Single and paired changes in an antibody Fv against a Pseudomonas carrier domain-containing protein

Target sequence: MNSAQVQEEVSLLWRKVLPEGEFDQYSDFISAGGNSLKVISLFVQIMKKFNVKLEIKNFARLNTINNQADFISNEIRRRNA

Starting Fv, each chain numbered sequentially: VH: QVQLQESGAEVMKPGASVKISCKATGYSILDYWMEWMKQRPGGGLEYIGEISYAFGLIYYNEKFKGKATFTADTSSNTAYMQLSSLTSEDSAVYYCARSDEDDEYWGQGTTLTVSS VL: DIELTQSPATLSVTPGDSVSLSCRASQSVERALHWYQQKSHEPPRLLIKYVSELQSGIPSRFSGSGSGTDFTLSINSVETEDFGMYFCGQRGPFSLTFGGGTKLEIK

Backbone model:
Amino acid sequence: MNSAQVQEEVSLLWRKVLPEGEFDQYSDFISAGGNSLKVISLFVQIMKKFNVKLEIKNFARLNTINNQADFISNEIRRRNA
Amino acid sequence: QVQLQESGAEVMKPGASVKISCKATGYSILDYWMEWMKQRPGGGLEYIGEISYAFGLIYYNEKFKGKATFTADTSSNTAYMQLSSLTSEDSAVYYCARSDEDDEYWGQGTTLTVSS
Amino acid sequence: DIELTQSPATLSVTPGDSVSLSCRASQSVERALHWYQQKSHEPPRLLIKYVSELQSGIPSRFSGSGSGTDFTLSINSVETEDFGMYFCGQRGPFSLTFGGGTKLEIK
């Protein structure tokens, strides 16, 4: 899965968790209507979708679609590189 | 700094249950997945499973479903693994471990001997 | 199910020798292969992640190579503290499979 595909899939997960939210790839998840429970829900869905492991403390640096997609892409690359 | 301290050695009879503890210091068990491993005499290592207390997720290796159960006491920062219906096949050293993208920490191991 | 076969089972060497330990996977694991060291009466210690990423504090005489199904751990000029068991491990996000191990012992 390439970086653009990852970003698109992450955006779809944000829409599921924030159905009424207004956001783009640089929006902060909390500012877009997220909260602690929604962060947990989002991260669980990311782990299932991309088969990657996340820690809850990662959210500080994984607060946008862009940052999440970069992290996921890097994890996939380390496995395949 | 980061340390995982497991409970002491256990000698148990077949059919009993045992609960192994893993106390974390230097971090909160809420912040990381906790993994459990089994090492039989002769050196073979097996993954039992892992738990995230923050995400409320548990994964068991299929071989250990129904055998192992993971719990915790967050107030004492201690993870637990219970093994049920013990047999001689359960005699092993059991490890807890914390692994993330960069670091891995292991407990010192708990020796379980199941004998009649 | 992925199986990891390590060879040889035992490797007897003199300090100063250079050695290679083999790990073969039953199917491709790409680069998701890691190496662990275990000394007597100690828990395993992670040496190398993702085939060749040496962990902090691990001496540079350790190195890893391979991909797919065939992987090697190399120790250049074995030192006395290096004797013990070595395991390869295939790690997915929520799974871990170990090889049977190679015992590195003094000749």

All structures and effects on binding described here are computed, not measured.

Mutant 1. Heavy Y32K replaces a CDR-H1 tyrosine that rests against target E55 and K57 and hydrogen-bonds to the latter. The modelled interaction gets weaker. The lysine finds no steady partner, and heavy W33 loses its backbone hydrogen bond to target E55. A flexible cation is probably a poor substitute for a ring beside target K57.

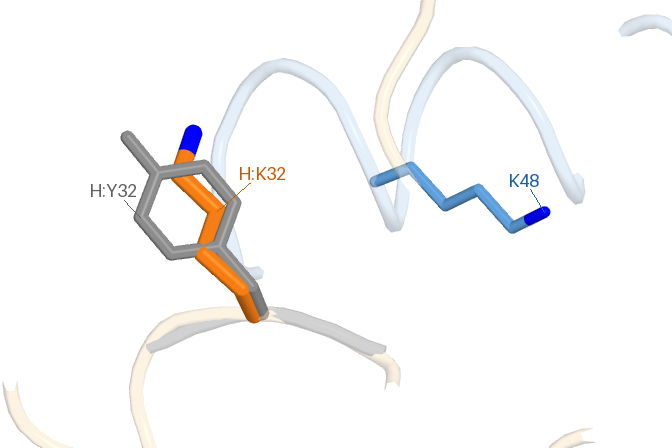
Heavy Y32K with target K48, the old binder overlaid on the new pose (old side chain gray, new orange, target blue). These views use one predicted model apiece and draw its polar contacts as dashes; the text goes by what most predictions agree on, which may be fewer bonds.

Mutant 2. Heavy E50L removes a CDR-H2 salt bridge to target K53, while light P93A alters a CDR-L3 proline lying against target N51 and V52. The pair ranks far worse, and no reliable pose emerges. Leucine cannot balance the lysine's charge and alanine may loosen the loop, but their effects cannot be separated.

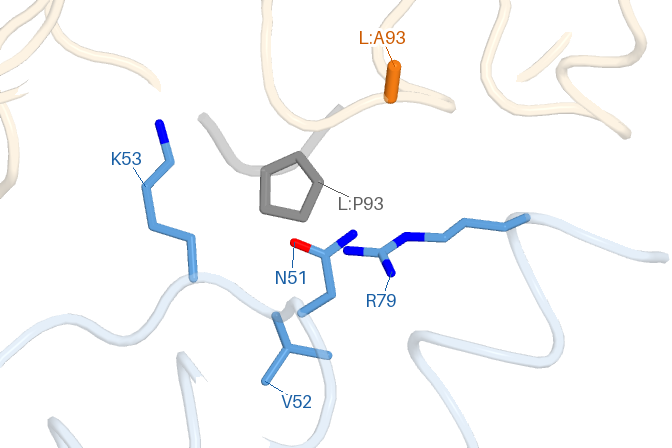
Light P93A overlaid on the baseline pose, with target N51, V52, K53 and R79.

Mutant 3. Heavy E101S removes a CDR-H3 salt bridge to target R61. Light R31L changes a CDR-L1 residue that touches target N80 and A81 and shares a backbone hydrogen bond with R79. The mutant comes out ahead in the prediction and becomes the baseline. Heavy S101 hydrogen-bonds to target E55 through both backbone and side chain, light L31 has no steady contact, and heavy Y32 loses its hold on target E55 and K57. A small hydroxyl plausibly suits E55 better than another acid, although neither change is tested alone.

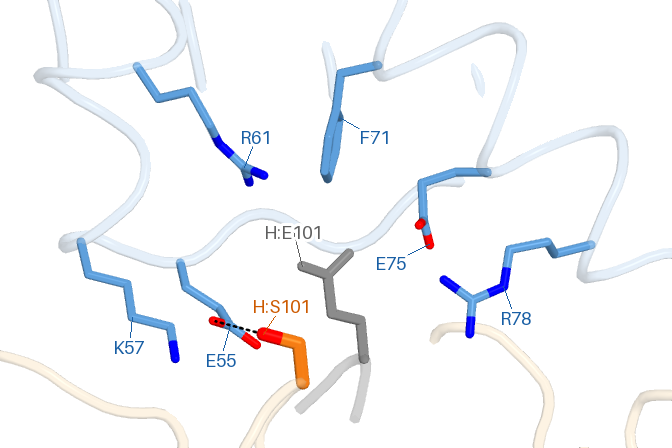
Heavy E101S with target E55, K57 and R61 among the residues drawn.

Mutant 4. Heavy S101A deletes the hydroxyl bonded to target E55, and light E53G removes a CDR-L2 side chain that only grazes target R78. Together they score far below the baseline, leaving the pose uncertain. The lost hydrogen bond is a likely cause, though glycine could also unsettle its loop.

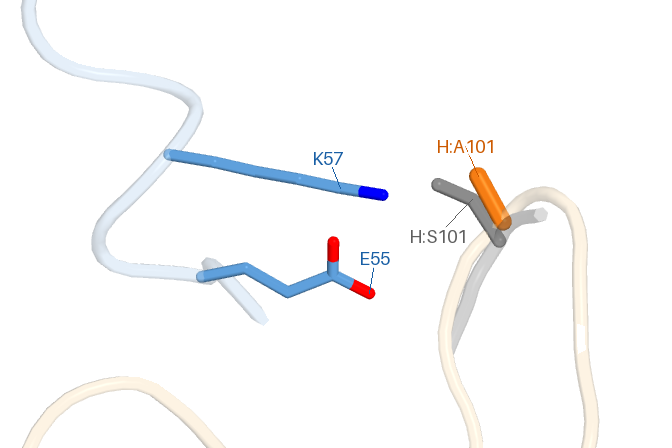
Heavy S101A overlaid on the baseline pose, with target E55 and K57.

Mutant 5. Heavy L30W enlarges a CDR-H1 residue in marginal contact with target I56, and heavy E50Y replaces an acid paired with target K53. The modelled interaction gets much weaker, with no dependable placement of the Fv. Loss of the salt bridge may be responsible, as may the added bulk.

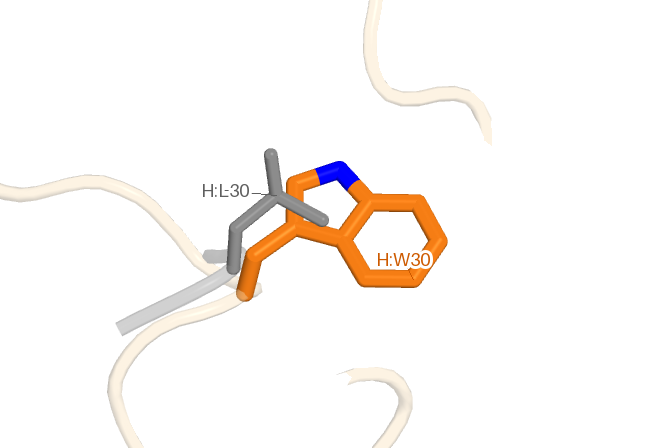
Heavy L30W overlaid on the baseline pose, with no target residue near enough to draw.

Mutant 6. Heavy W33F changes a CDR-H1 tryptophan that lies against target M47 and K53 and hydrogen-bonds to the backbone of L54. Heavy A54L enlarges a CDR-H2 residue touching target I56. This combination falls far behind in the prediction and yields no trustworthy pose. Phenylalanine lacks the indole NH needed for that hydrogen bond, but this mutant alone cannot assign blame.

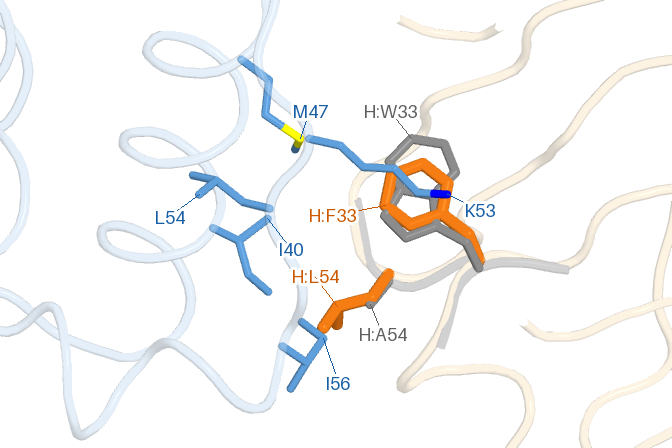
Heavy W33F and A54L overlaid on the baseline pose, with target I40, M47, K53, L54 and I56.

Mutant 7. Heavy F55L replaces the CDR-H2 ring seated among target F43, V44, M47, L54, E55, I56 and F59. It ranks far worse. Leucine reaches only target M47 and I56, and in CDR-H3 the heavy D100 salt bridge to target K57 and the heavy S101 backbone bond to target E55 disappear. This largely hydrophobic patch seems to need a broad aromatic side chain.

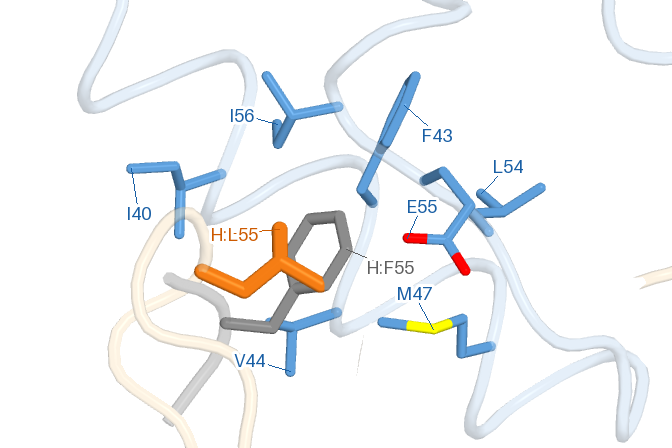
Heavy F55L with target I40, F43, V44, M47, L54, E55 and I56.

Mutant 8. Light E30G removes a CDR-L1 side chain resting on target N80. The modelled interaction gets stronger, and the change is carried forward. Glycine merely brushes target R79 and A81, and heavy F55 loses touch with target F59, so the contacts do not explain the gain.

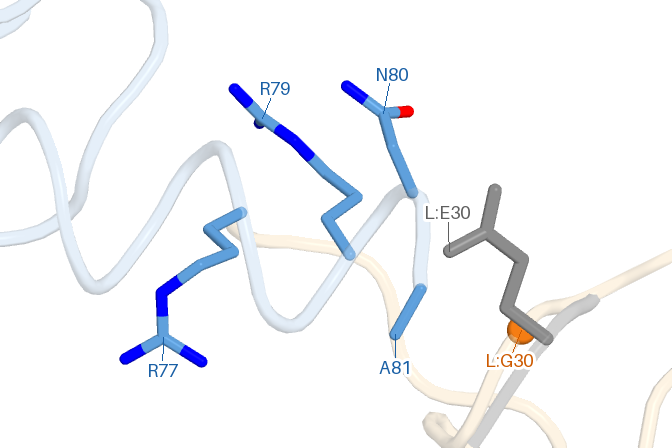
Light E30G with target R77, R79, N80 and A81.

Mutant 9. Heavy Y32K, at a position now scarcely touching target K57, is combined with heavy D100K, which reverses a CDR-H3 charge close to target E55. The mutant scores far below the baseline and has no convincing pose. Although a lysine might complement target E55, both new charges would also lie near K57 and may repel it.

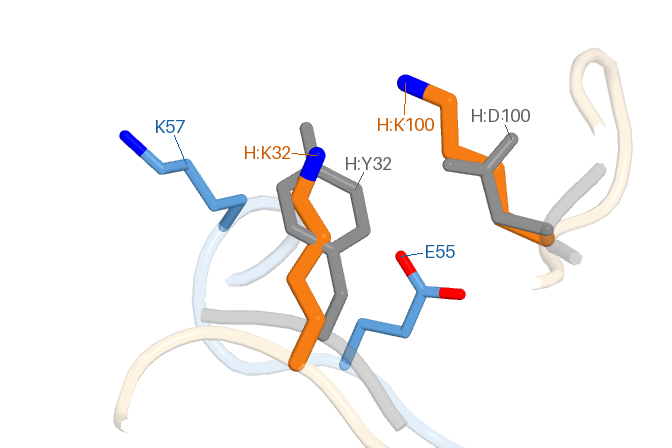
Heavy D100K and Y32K overlaid on the baseline pose, with target E55 and K57.

Mutant 10. Heavy I58A trims a CDR-H2 residue with no lasting target contact. The prediction is essentially unchanged, and the baseline stays. Alanine makes no contact either, and neighbouring heavy L57 comes away from target M47. Heavy position 58 appears to contribute little.

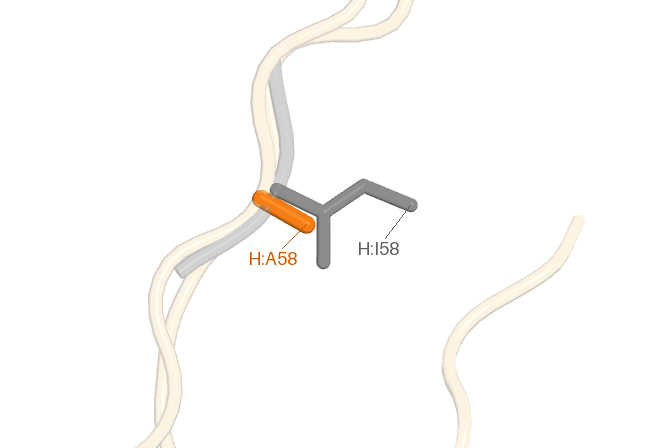
Heavy I58A, with no target residue near enough to draw.

Mutant 11. Heavy D31S and Y32P change adjacent CDR-H1 residues that skim target I56 and K57, respectively. The result ranks far worse, without a well-defined pose. Such faint contacts hardly account for this; proline may instead distort the backbone leading into heavy W33.

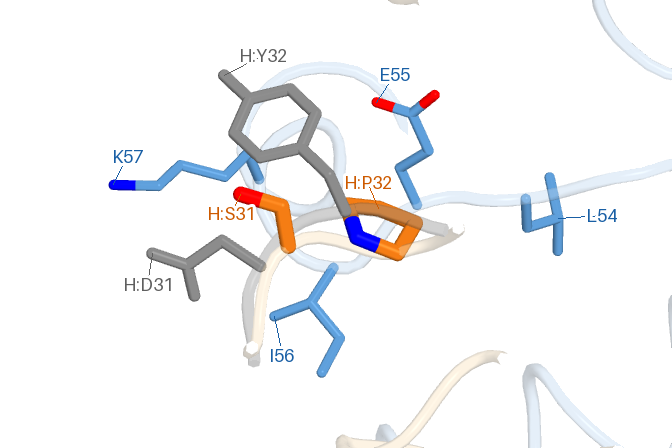
Heavy Y32P and D31S overlaid on the baseline pose, with target L54, E55, I56 and K57.

Mutant 12. Heavy D31S, at the edge of target I56, is paired with light F94L, whose CDR-L3 ring sits against target M47, V52 and K53. The pair comes out far behind in the prediction. Serine keeps the faint contact, whereas leucine holds none. The missing ring is the likelier explanation, though heavy D31S has now appeared in two poorly ranked mutants and cannot be cleared.

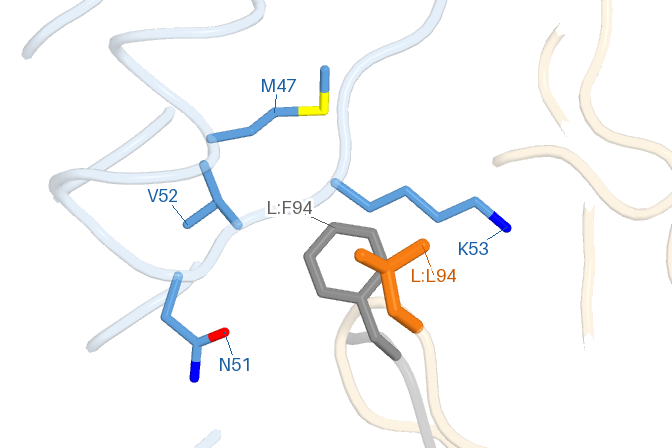
Light F94L with target M47, N51, V52 and K53.

Mutant 13. Heavy E50Y replaces a salt-bridge partner of target K53, and light Y50D replaces a CDR-L2 ring lying against target R78. The modelled interaction gets weaker. The aspartate forms a salt bridge with R78, but the new tyrosine has no steady contact, and heavy E35 also loses its bridge to target K53. The new ion pair probably cannot make up for leaving that lysine without its acids.

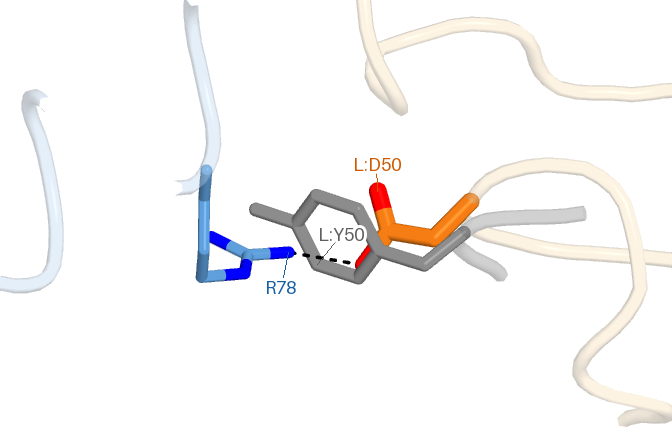
Light Y50D with target R78.

Mutant 14. Light A32S adds a hydroxyl to a CDR-L1 residue that has no steady target contact. It scores level with the baseline and is not kept. Serine just reaches target R78 and R79, and heavy Y32 settles against target K57, apparently too little to matter.

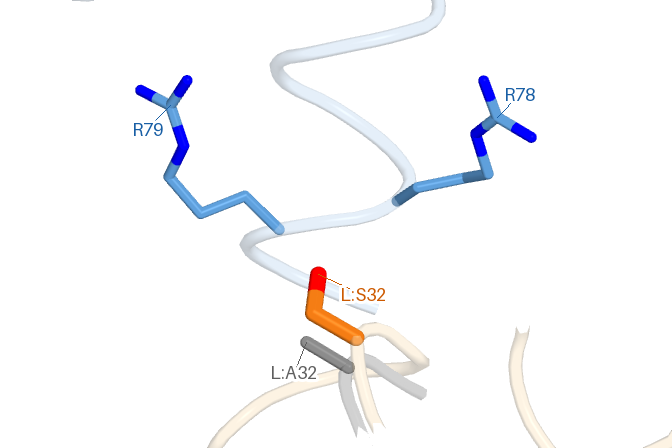
Light A32S with target R78 and R79.

Mutant 15. Heavy A54L, this time alone, enlarges the CDR-H2 alanine touching target I56. It ranks better and becomes the baseline. Leucine spans target I40 and I56, and heavy Y32 rests on target K57, although heavy F55 loses contact with target L54. The larger side chain probably covers more of the hydrophobic patch. This points to heavy W33F as the liability in mutant 6, albeit on a different background.

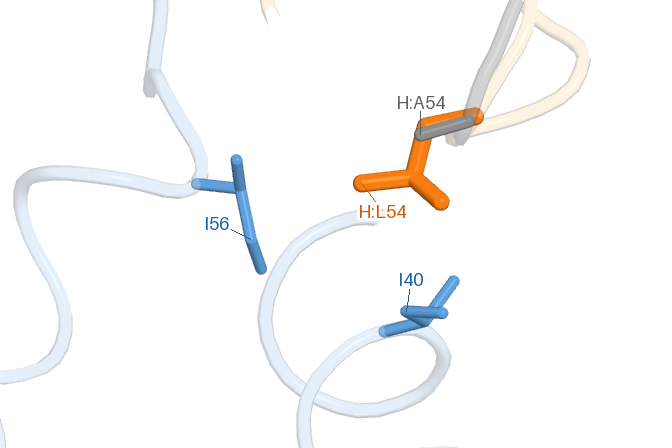
Heavy A54L with target I40 and I56.

Mutant 16. Light L31N changes a residue that by now touches target A81 and shares a backbone hydrogen bond with R78. The ranking holds about steady, and leucine is retained. Asparagine gives up those contacts and leans on target R78 instead, suggesting that this edge of the interface accepts different arrangements.

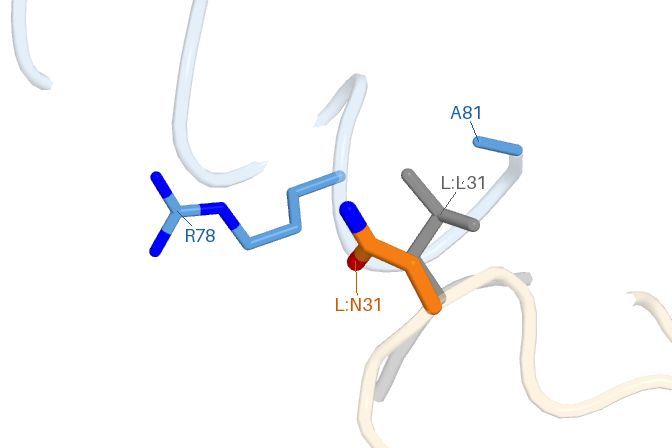
Light L31N with target R78 and A81.

Mutant 17. Heavy F55R puts a charge in place of the ring contacting target I40, F43, V44, M47, E55 and I56. The modelled interaction gets much weaker, and no pose is credible. Arginine is presumably costly to bury here and, like leucine, cannot reproduce the ring's fit.

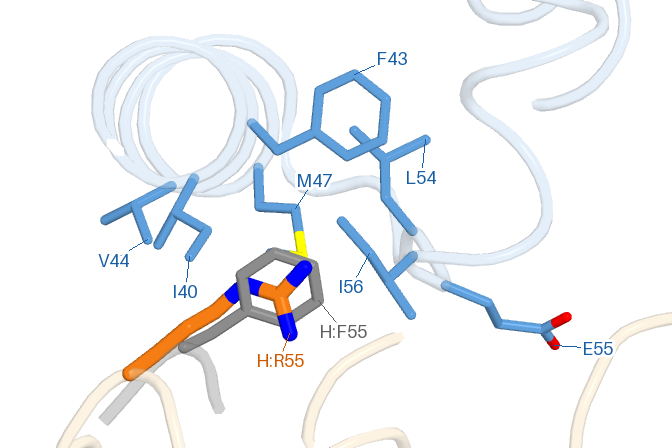
Heavy F55R overlaid on the baseline pose, with target I40, F43, V44, M47, L54, E55 and I56.

The best design overall is mutant 15, which carries heavy A54L and E101S with light E30G and R31L. It ranks far better than the starting Fv, and its interface is predicted with confidence.

Final Fv: VH: QVQLQESGAEVMKPGASVKISCKATGYSILDYWMEWMKQRPGGGLEYIGEISYLFGLIYYNEKFKGKATFTADTSSNTAYMQLSSLTSEDSAVYYCARSDSDDEYWGQGTTLTVSS VL: DIELTQSPATLSVTPGDSVSLSCRASQSVGLALHWYQQKSHEPPRLLIKYVSELQSGIPSRFSGSGSGTDFTLSINSVETEDFGMYFCGQRGPFSLTFGGGTKLEIK

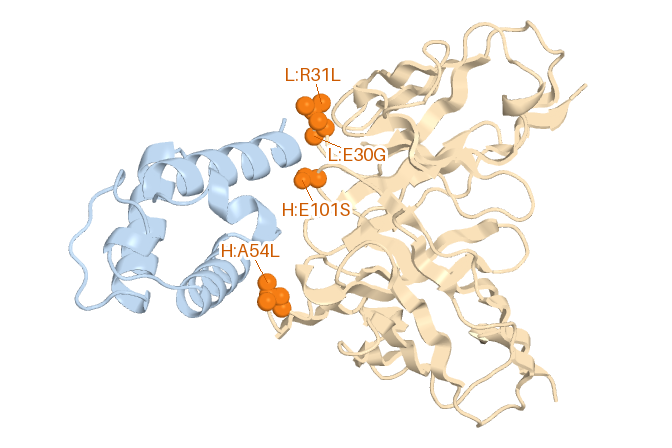
The final complex, with the target pale blue, the binder pale orange and side chains that differ from the start as orange spheres.

The predictions favor a binder that covers the helical target residues I40, F43, V44, M47 and I56 with nonpolar side chains, notably phenylalanine at heavy 55 and leucine at heavy 54. Along the target loop from N51 to E55, they favor acids at heavy 35 and 50 for K53, tryptophan at heavy 33 for the L54 backbone, and a small hydroxyl at heavy 101 for E55. Light P93 and F94 cover the start of that loop. These loop preferences are less certain, since they rest on modelled contacts and paired changes.

Target K57 is met by heavy Y32 and the acids heavy D100 and D102. Near the target's C-terminus, the predictions prefer glycine to glutamate at light 30 and tolerate the polar changes tried at light 31 and 32. They disfavor shrinking or charging heavy F55, removing the rings or acids around target K53, and placing lysine or proline beside target K57.